# Tuning a Nanobody Against a GxxExxY Protein

Target, a GxxExxY protein from unclassified Gemmatimonadota: MSVPILAIDAERAIALADERAPATRLVHEHVTGRILAAFFAVHRELGHGFADAVYLRAIVLELASRGVQAEQDVPLGVFYKGRKVGTYAADLLVEGKVVLSIRTGPELNEGDRLRLLNCMRCSQAEVGMLLHFGPKPDFRRFLGRVVVEQGASDAGGRGARRDAHD

Starting binder, a nanobody (VHH), numbered like the target straight along its chain: QVQLVESGGGSVQAGGSLRLSCAASGSGFIIDIMGWYRQAPGKQRELVAAIFSDGYTEYADFVKGRFTISRDNAKNTVYLQMNSLKPEDTAVYYCKALASDLLNDGKNYYYWGQGTQVTVSS

Backbone model:
Amino acid sequence: MSVPILAIDAERAIALADERAPATRLVHEHVTGRILAAFFAVHRELGHGFADAVYLRAIVLELASRGVQAEQDVPLGVFYKGRKVGTYAADLLVEGKVVLSIRTGPELNEGDRLRLLNCMRCSQAEVGMLLHFGPKPDFRRFLGRVVVEQGASDAGGRGARRDAHD
Amino acid sequence: QVQLVESGGGSVQAGGSLRLSCAASGSGFIIDIMGWYRQAPGKQRELVAAIFSDGYTEYADFVKGRFTISRDNAKNTVYLQMNSLKPEDTAVYYCKALASDLLNDGKNYYYWGQGTQVTVSS
């Protein structure tokens, strides 16, 4: 699936570019490890069945106790030809690089996945994680720029590309 | 898929030490958590120690500081240094990994190694 990079403001683009090369591996390994540790800790303590907002606040507290800062309810603009045409909201943006979506209910669905991917596109986050506080803890991890760059080089450009791997 | 290969098991006298290793191999995966479980004959499999990709660790209470888990992320390898071994530590030790499949919608799976025998004689 070729998902084009929509738009981010110039300041966010500069910040992401500055961190792209040396920080990508750290975000992939270090930050996501702490996120998973926090996720499992919260699920172990609270179990499932509460509303999304309960888990959102709990995981923010747990991340903070582990030295990880997260922004809540982050608005992400969608731009076309330099004009804002829409807004998505990320449940959490961790360290400015990892987008999290918190979900409850019996199972994850395609809509949950698509919303997370849209937030990643709008923020150009390098990693997105879907955290499911269901009867059993479950999660999904998606790579943004690495997946996009692979699609661009192997199957065509982002504007005309497809993901043709393995 | 991810394959886990354990090594380092064997027999040792009480008070001795052993170092277990578990190497994970596979493509299209990120190994999020690695750890060790053990199972003595007739008993349930139990967690010994786990380590997250950021270095955060969890230990079972019975470890009491005798074991240390560590991880080399570049090699996708986890180690368990077992010191002050007791006959009660005799068991088959299993490596376990939680991995994200980057090619299948980011789904995650648990994988188990085949196990390595640790025997501690009095």
């Amino acid at each position: 699936m070729s998902v084009p990079i929509l738009a981010i403001d110039a300041e966010r683009a500069i910040a992401l570019a500055d961190e792209r090369a040396p920080a990508t591996r750290l975000v992939h390994e270090h930050v996501t490890g702490r996120i998973l540790a926090a996720f499992f800790a919260v699920h172990r303590e609270l179990g499932h069945g509460f509303a999304d907002a309960v888990y959102l606040r709990a995981i923010v507290l747990e991340l903070a106790s582990r030295g990880v800062q997260a922004e809540q309810d982050v608005p992400l603009g969608v731009f076309y030809k330099g004009r804002k045409v829409g807004t998505y909201a990320a449940d959490l943006l961790v360290e400015g690089k990892v987008v999290l979506s918190i979900r409850t209910g019996p199972e994850l669905n395609e809509g949950d996945r698509l919303r997370l991917l849209n937030c990643m596109r709008c923020s150009q986050a390098e990693v997105g994680m879907l955290l499911h506080f269901g009867p059993k803890p479950d999660f999904r991890r998606f790579l943004g720029r690495v997946v996009v760059e692979q699609g661009a080089s192997d199957a065509g450009g982002r504007g005309a590309r497809r993901d043709a791997h393995d | 898929q991810v394959q886990l290969v354990e090594s380092g098991g064997g027999s040792v006298q009480a008070g001795g030490s052993l170092r277990l290793s578990c190497a994970a191999s596979g493509s299209g995966f990120i190994i999020d958590i690695m750890g060790w479980y053990r199972q003595a004959p007739g008993k349930q499999r139990e967690l010994v120690a786990a380590i997250f990709s950021d270095g955060y660790t969890e230990y079972a209470d019975f470890v009491k500081g005798r074991f240390t888990i560590s991880r080399d992320n570049a090699k996708n390898t986890v180690y368990l240094q077992m010191n002050s071994l007791k006959p009660e530590d005799t068991a088959v030790y299993y490596c376990k990994a939680l991995a994200s499949d980057l090619l299948n919608d980011g789904k995650n799976y648990y994988y188990w190694g085949q196990g390595t025998q640790v025997t501690v004689s009095s």

Every structure and every binding effect below was computed by a model; none was measured.

## The CDR1 loop

Were the binder to carry Ile30→Asn, how would it fare against the target relative to the starting design?

Result: Likely worse than the starting design, which stays the running best. Ile30 sits in CDR1 and packs on the target's Arg141. With Asn30 the model finds no placement it can trust, so there are no new contacts to compare. One plausible reason is that Asn is polar and gives up the greasy surface Ile offers.

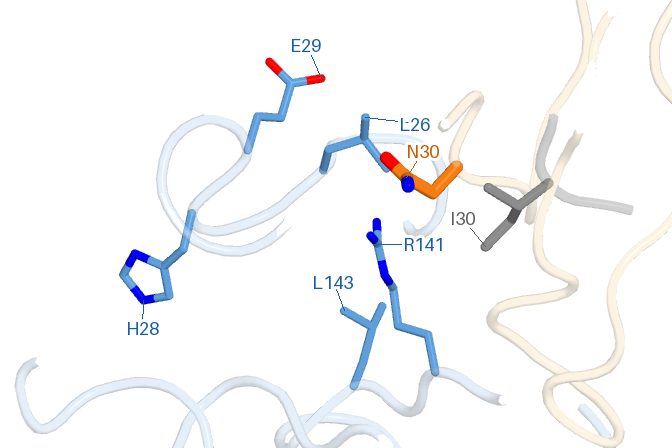
Ile30→Asn in close-up, with the old side chain gray, the new one orange and the target's residues blue, among them Leu26, Glu29 and Arg141. Each close-up shows one of several predicted models, with close polar atoms joined by dashes; some don't hold up in repeat predictions, and the text doesn't count them.

True or false: Ser27→Ala would cost the binder some of its predicted binding to the target.

Result: False; the variant is predicted to gain binding, and it becomes the running best. Ser27, also in CDR1, has no lasting contact with the target, and Ala27 only grazes the target's Asp18 and Ala21. The pose shifts, and two contacts disappear elsewhere: the hydrogen bond from the Asp54 side chain to the backbone of the target's Arg34, and the packing of Tyr56 on the target's Arg66. These contacts don't explain the gain.

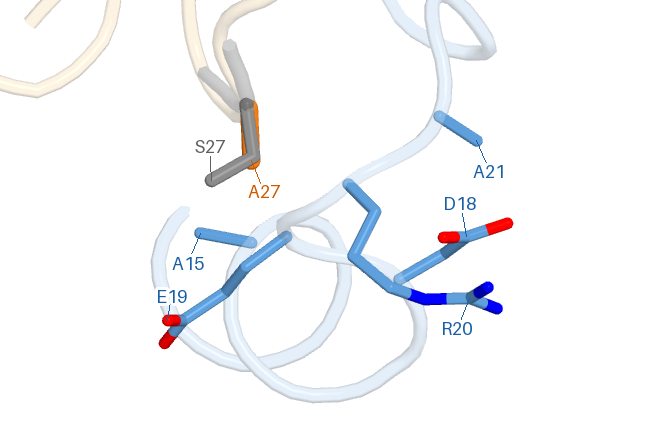
Ser27→Ala, with the old binder laid onto the new pose, near the target's Asp18, Glu19 and Ala21.

## CDR3, then CDR2

Does Ser100→Val + Asp105→Ala + Asn108→Leu make this binder stickier to the target, as modelled?

Result: No, it is predicted to be less sticky, and the running best stands. All three residues are in CDR3. Before the change, Ser100 packs on the target's Arg141, Asp105 forms a salt bridge with the target's Arg113, and Asn108 hydrogen-bonds to the target's Asp138 and to the backbone of its Phe139. The variant's pose is too uncertain to read. Uncharged Ala cannot keep the salt bridge, which may contribute, but the three mutations cannot be told apart here.

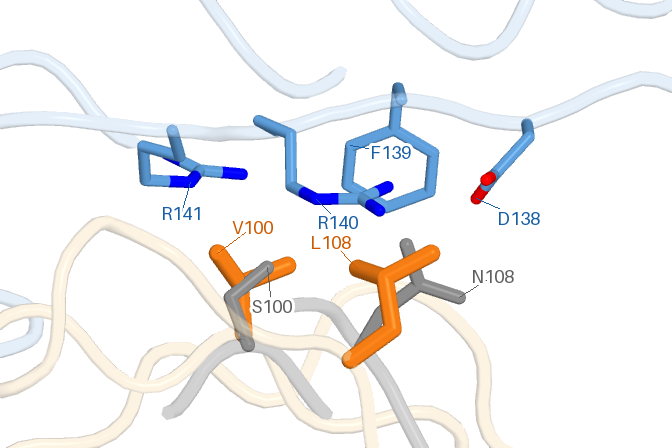
Asn108→Leu and Ser100→Val, with the variant laid onto the earlier design's pose, near the target's Asp138, Phe139 and Arg141.

Is the Phe52→Tyr variant predicted to be a stronger or weaker binder than the running best?

Result: Stronger, by a large predicted margin; it becomes the running best. Phe52, in CDR2, packs on the target's Leu36, Ala37 and Phe40. Tyr52 keeps the first two. The pose shifts, and the start of the binder now meets the target's Glu19: Gln1 packs on it, while the Ser25 side chain and the Gly26 backbone hydrogen-bond to its backbone. Asn73 lets go of the target's Glu29. Tyr probably suits the spot because it keeps the aromatic ring while adding a polar group.

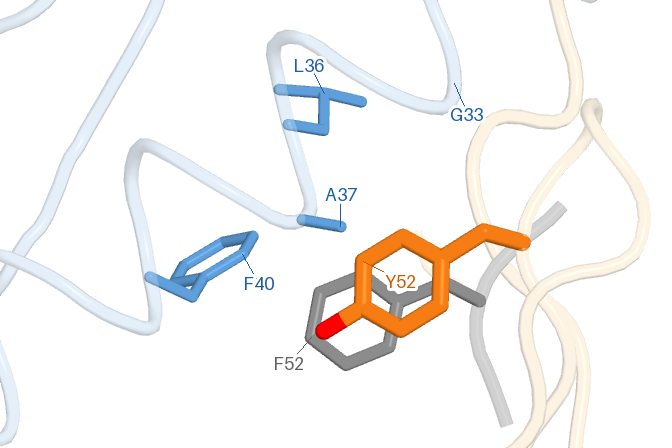
Phe52→Tyr in close-up, with the target's Leu36, Ala37 and Phe40.

## CDR1 beside the target's Glu19 to Leu26

Is the Gly26→Val + Ala27→His + Ile30→Leu variant expected to be worse at binding the target than the running best?

Result: Yes, much worse by prediction, so it is set aside. Gly26 loses its backbone pairing with the target's Glu19 and Ala21, and residue 27 loses its contacts with the target's Leu16 and Asp18. Ile30 packs on the target's Thr24, Leu26 and Arg141; Leu30 keeps only Arg141. The contacts of Gln1 and Ser25 with Glu19 go too. Larger side chains at 26 and 27 may crowd the backbone pairing, though no single mutation can be blamed.

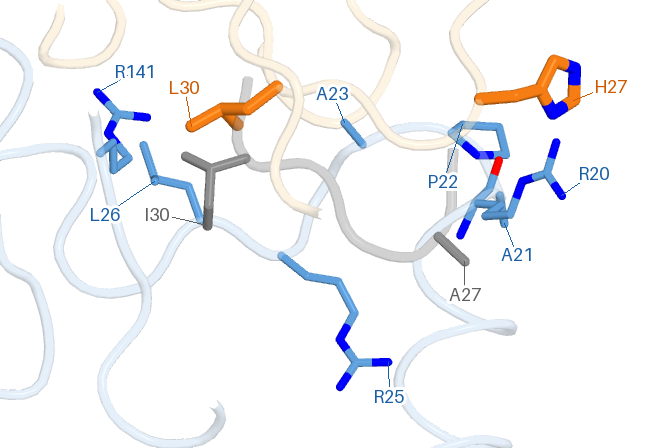
Ile30→Leu and Ala27→His in close-up, with the target's Ala21, Leu26 and Arg141.

Predict the outcome of Ile30→Val on complex formation with the target.

Result: Complex formation is predicted to be about unaffected, and the running best is kept. Val30 packs on the same three target residues as Ile30: Thr24, Leu26 and Arg141. In CDR3, Leu102 gains packing on the target's Arg141 while Leu103 loses the target's Ala13. Val is only slightly smaller than Ile and just as greasy, which probably explains the tie.

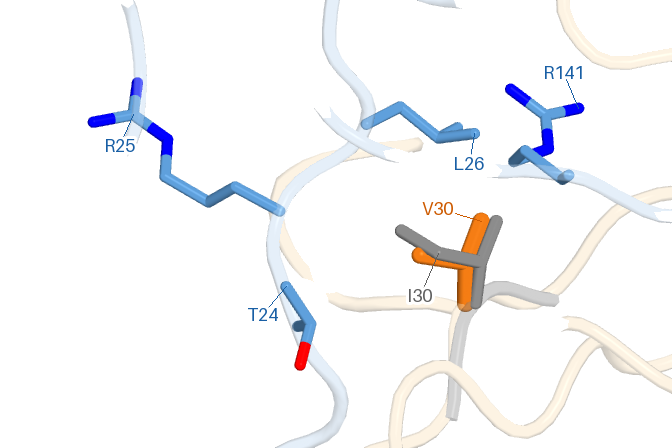
Ile30→Val in close-up, with the target's Thr24, Leu26 and Arg141.

## The middle of CDR3 and the tip of CDR2

Were the binder to carry Gly106→Gln, how would it fare against the target relative to the running best?

Result: Likely far worse, so the mutation is dropped. Gly106, in CDR3, pairs backbone to backbone with the target's Arg141. Gln106 loses that pairing and packs on the target's Phe142 instead. The pose shifts, and the contacts of Gln1, Ser25 and Gly26 with the target's Glu19 vanish. Gly has no side chain, so a bulky one here may hold the two backbones apart.

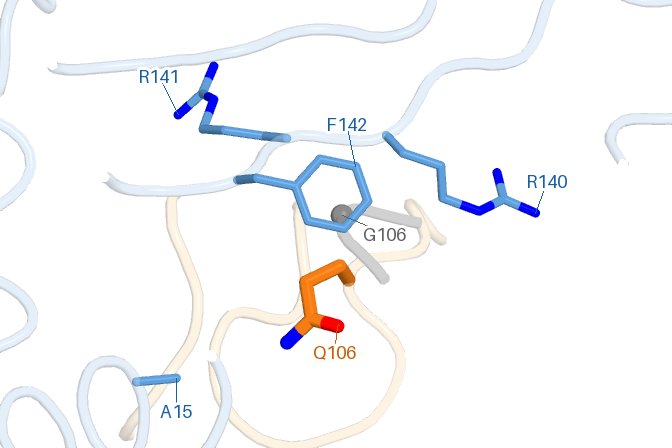
Gly106→Gln in close-up, with the target's Arg140, Arg141 and Phe142.

True or false: Tyr52→Met would cost the binder some of its predicted binding to the target.

Result: True; a large loss is predicted, and Tyr52 stays. Met52 still packs on the target's Ala37 but no longer on its Leu36. As the pose shifts, Asn73 regains the target's Glu29, yet Gln1 and Gly26 lose Glu19, and the Ser53 side chain loses its hydrogen bond to the backbone of the target's Gly33. Met is greasy but not aromatic, which suggests that the ring matters here.

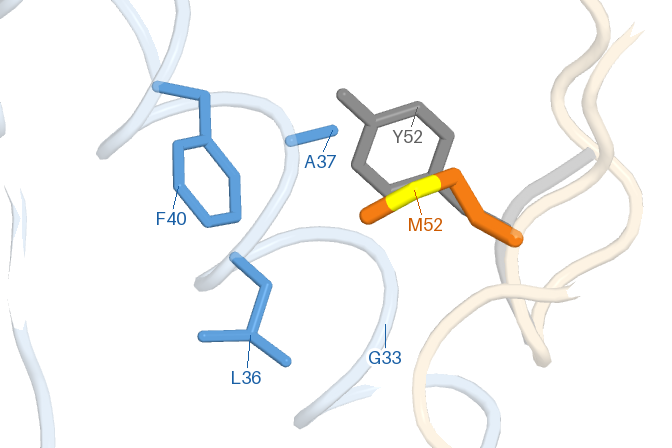
Tyr52→Met in close-up, with the target's Leu36, Ala37 and Phe40.

Does Asp54→Glu make this binder stickier to the target, as modelled?

Result: No, it is predicted to be far less sticky, and Asp54 is kept. Asp54, in CDR2, packs on the target's His30, Gly33 and Arg34 and forms a salt bridge with Arg34. Glu54 keeps the packing but not the salt bridge. The pose shifts, again at the expense of the contacts with the target's Glu19. Glu has the same charge on a longer side chain, so length is the likely problem.

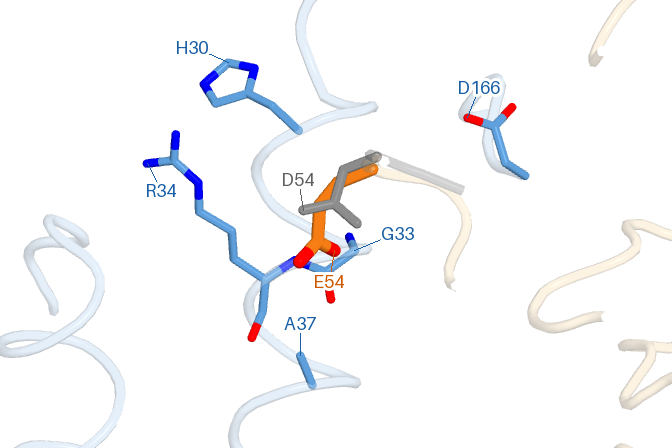
Asp54→Glu, with the old binder laid onto the new pose, near the target's His30, Gly33 and Arg34.

## CDR1, alone and with other loops

Is the Gly26→Ile variant predicted to be a stronger or weaker binder than the running best?

Result: Weaker, and by a large predicted margin; Gly26 remains. Ile26 makes no lasting contact with the target, and the backbone pairing with the target's Glu19 and Ala21 is gone. The pose shifts, and Phe29 also loses its backbone pairing with the target's Thr24. With only this residue changed, the added bulk is a likely cause.

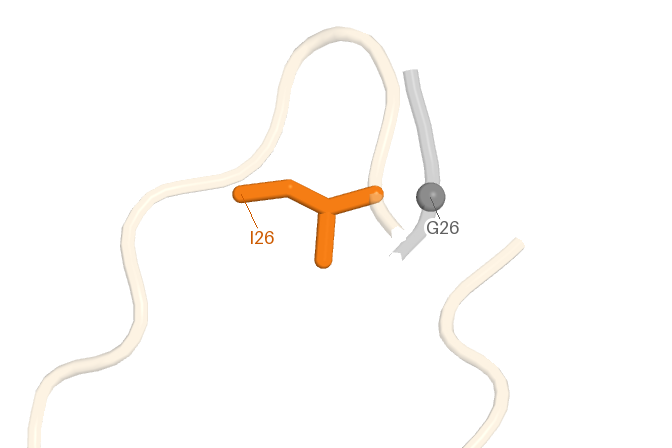
Gly26→Ile, with the old binder laid onto the new pose; no target residue is close enough to be drawn.

Is the Gly28→Arg + Asp32→Asn + Asp105→Tyr variant expected to be worse at binding the target than the running best?

Result: No, it is predicted to be about equivalent, and the running best is kept. Arg28 gains packing and a backbone hydrogen bond at the target's Leu16. Asn32 still packs on the target's Leu36 and Phe139, but trades the salt bridge with the target's Arg141 for a hydrogen bond. Tyr105 packs on the target's Arg113 in place of Asp105's salt bridge. The gains and losses may cancel, but the trio hides each separate effect.

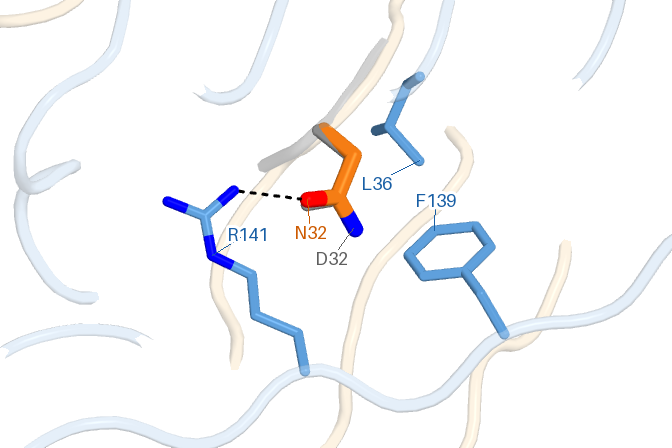
Asp32→Asn in close-up, with the target's Leu36, Phe139 and Arg141.

Predict the outcome of Gly28→Ser + Ile30→Leu + Tyr56→Trp on complex formation with the target.

Result: Complex formation is predicted to be strongly disfavoured, and none of the three is kept. Ser28 has no steady contact. Leu30 again keeps the target's Arg141 but loses its Thr24 and Leu26. In CDR2, Trp56 holds the target's Ala37 and adds Arg66. The pose shifts, and the contacts with the target's Glu19 are lost. Leu30's poorer fit may contribute, but the mutations came together.

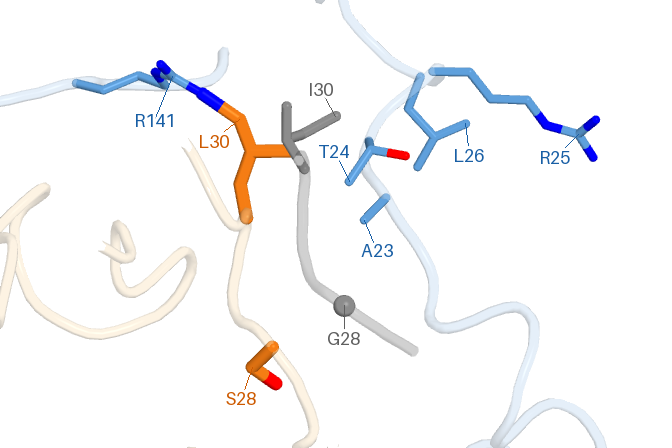
Ile30→Leu and Gly28→Ser in close-up, with the target's Thr24, Leu26 and Arg141.

## CDR2 and CDR3 together

Were the binder to carry Tyr52→Phe + Asp54→His + Asn108→Ala, how would it fare against the target relative to the running best?

Result: Likely worse, so the running best stands. Phe52 packs on the target's Leu36, Ala37 and also Phe40. His54 keeps its packing but swaps the salt bridge with the target's Arg34 for a hydrogen bond to the backbone of Gly33. Ala108 still packs on the target's Phe139 but loses both of Asn108's hydrogen bonds. His lacks the negative charge that pairs with Arg34, a possible factor among three.

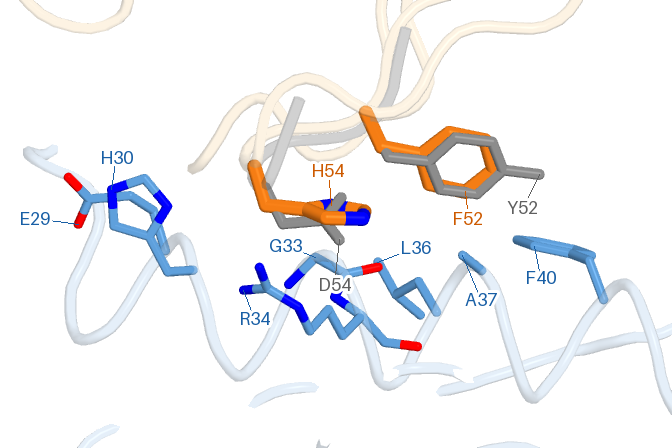
Asp54→His and Tyr52→Phe in close-up, with the target's Gly33, Arg34, Leu36 and Phe40.

True or false: Ser100→Thr + Leu102→Ile + Asn108→Leu would cost the binder some of its predicted binding to the target.

Result: False; it is predicted to gain binding, and all three mutations enter the running best. Thr100 packs on the target's Phe139 as well as its Arg141. Ile102 keeps the target's Thr24 and Leu143. Leu108 gives up Asn108's hydrogen bonds but still packs on Phe139. In CDR1, Ile30 adds the target's Leu143 and Ile33 adds its Leu36. More greasy surface may help, though this trial cannot divide the credit.

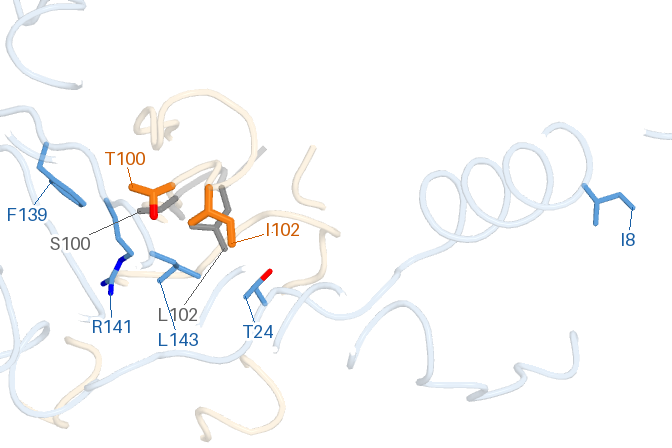
Leu102→Ile and Ser100→Thr in close-up, with the target's Thr24, Phe139, Arg141 and Leu143.

Does Thr100→Ser make this binder stickier to the target, as modelled?

Result: No, it is predicted to be far less sticky, and Thr100 stays. Ser100 keeps the target's Arg141 but loses its Phe139. The pose shifts, and Leu98 loses the target's Phe40. Ser lacks Thr's methyl group, so that small greasy patch probably matters in this setting.

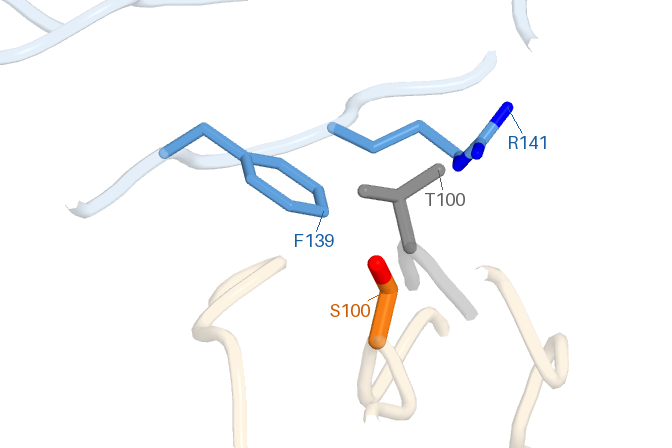
Thr100→Ser in close-up, with the target's Phe139 and Arg141.

## Across the three loops

Is the Asp32→Gly + Asp54→Glu + Tyr110→Asn variant predicted to be a stronger or weaker binder than the running best?

Result: Weaker, by a large predicted margin, so nothing changes in the running best. Beforehand, Asp32 and Asp54 form salt bridges with the target's Arg141 and Arg34, and Tyr110 packs on the target's Lys136. The variant's pose cannot be trusted, so its contacts stay unknown. Gly32 cannot supply the lost charge, one possible cause among three.

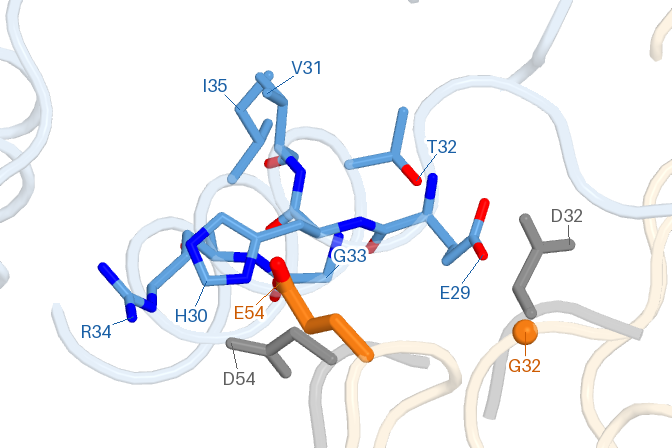
Asp54→Glu and Asp32→Gly, with the variant laid onto the earlier design's pose, near the target's His30, Gly33 and Arg34.

Is the Ser53→Gly + Tyr56→Glu + Leu108→Met variant expected to be worse at binding the target than the running best?

Result: Yes, much worse by prediction, and it is not adopted. Ser53 packs on the target's Leu26 and Glu29, and its side chain hydrogen-bonds to the backbones of Glu29 and Gly33; Gly53 merely grazes Glu29. Glu56 trades the target's Ala37 for a salt bridge with its Arg66. Met108 still packs on the target's Phe139, but Thr100 no longer does. Gly has no side chain to replace Ser53's hydrogen bonds, which may be part of the loss.

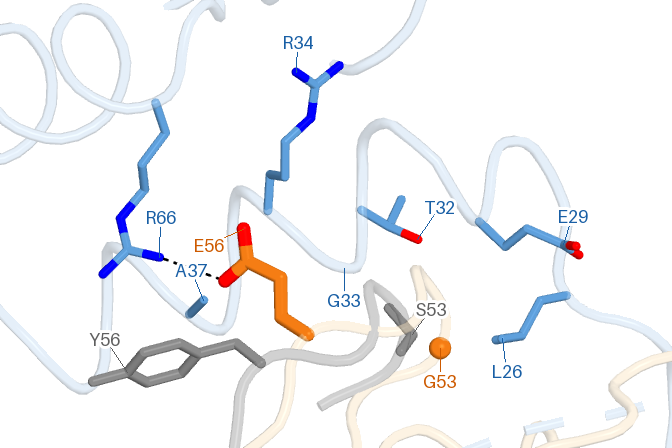
Ser53→Gly and Tyr56→Glu in close-up, with the target's Glu29, Gly33, Ala37 and Arg66.

Predict the outcome of Gly26→Phe on complex formation with the target.

Result: Complex formation is predicted to be strongly disfavoured, and Gly26 is kept. In the running best, Gly26 pairs backbone to backbone with the target's Ala21. With Phe26 the model gives no dependable pose, so the fate of that pairing is unknown. Bulk is again the likely difficulty.

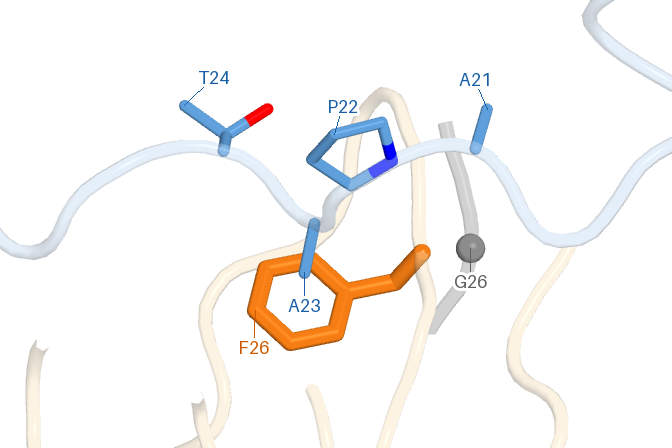
Gly26→Phe, with the variant laid onto the earlier design's pose, near the target's Ala21, Pro22 and Thr24.

The overall best is therefore the design carrying Ser27→Ala, Phe52→Tyr, Ser100→Thr, Leu102→Ile and Asn108→Leu, predicted to bind far better than the start: QVQLVESGGGSVQAGGSLRLSCAASGAGFIIDIMGWYRQAPGKQRELVAAIYSDGYTEYADFVKGRFTISRDNAKNTVYLQMNSLKPEDTAVYYCKALATDILNDGKLYYYWGQGTQVTVSS

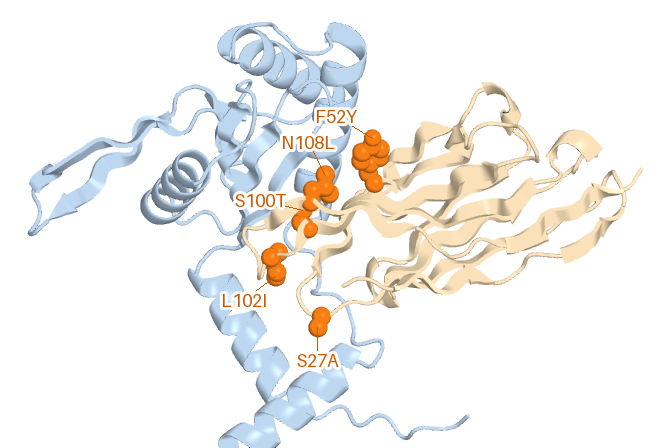
The whole final complex, with the target pale blue, the binder pale orange and the side chains that differ from the start shown as orange spheres.

## What this target wants from a binder

The predictions favor a binder that keeps CDR1 slim where it runs along the target. Position 26 should stay Gly: Ile and Phe each bring a large predicted loss alone, and Val does so in company. Ala beats Ser at 27. Position 30 wants a greasy, branched side chain; Ile and Val are about equal, Asn is worse, and Leu appears only in losing combinations.

In CDR2, Tyr at 52 is favored over Phe and Met, facing the target's Leu36 and Ala37. Position 54 wants Asp, whose salt bridge with the target's Arg34 is not matched even by Glu. Ser53 and Tyr56 look worth keeping, though their replacements were tried only in groups.

In CDR3, Gly106 should stay free of a side chain, and Thr100 is favored over Ser for reaching the target's Phe139. Leu108 is less certain, since it appears in both a losing and a winning trio. Ile102 rests on that winning trio alone.

The target's arginines favor acidic partners: Asp32 for Arg141 and Asp105 for Arg113. Neither charge looks strictly essential, because Asn32 and Tyr105 together, alongside Arg28, come out about even. What to avoid most is bulk at the two glycines and any change at 54 that gives up the salt bridge.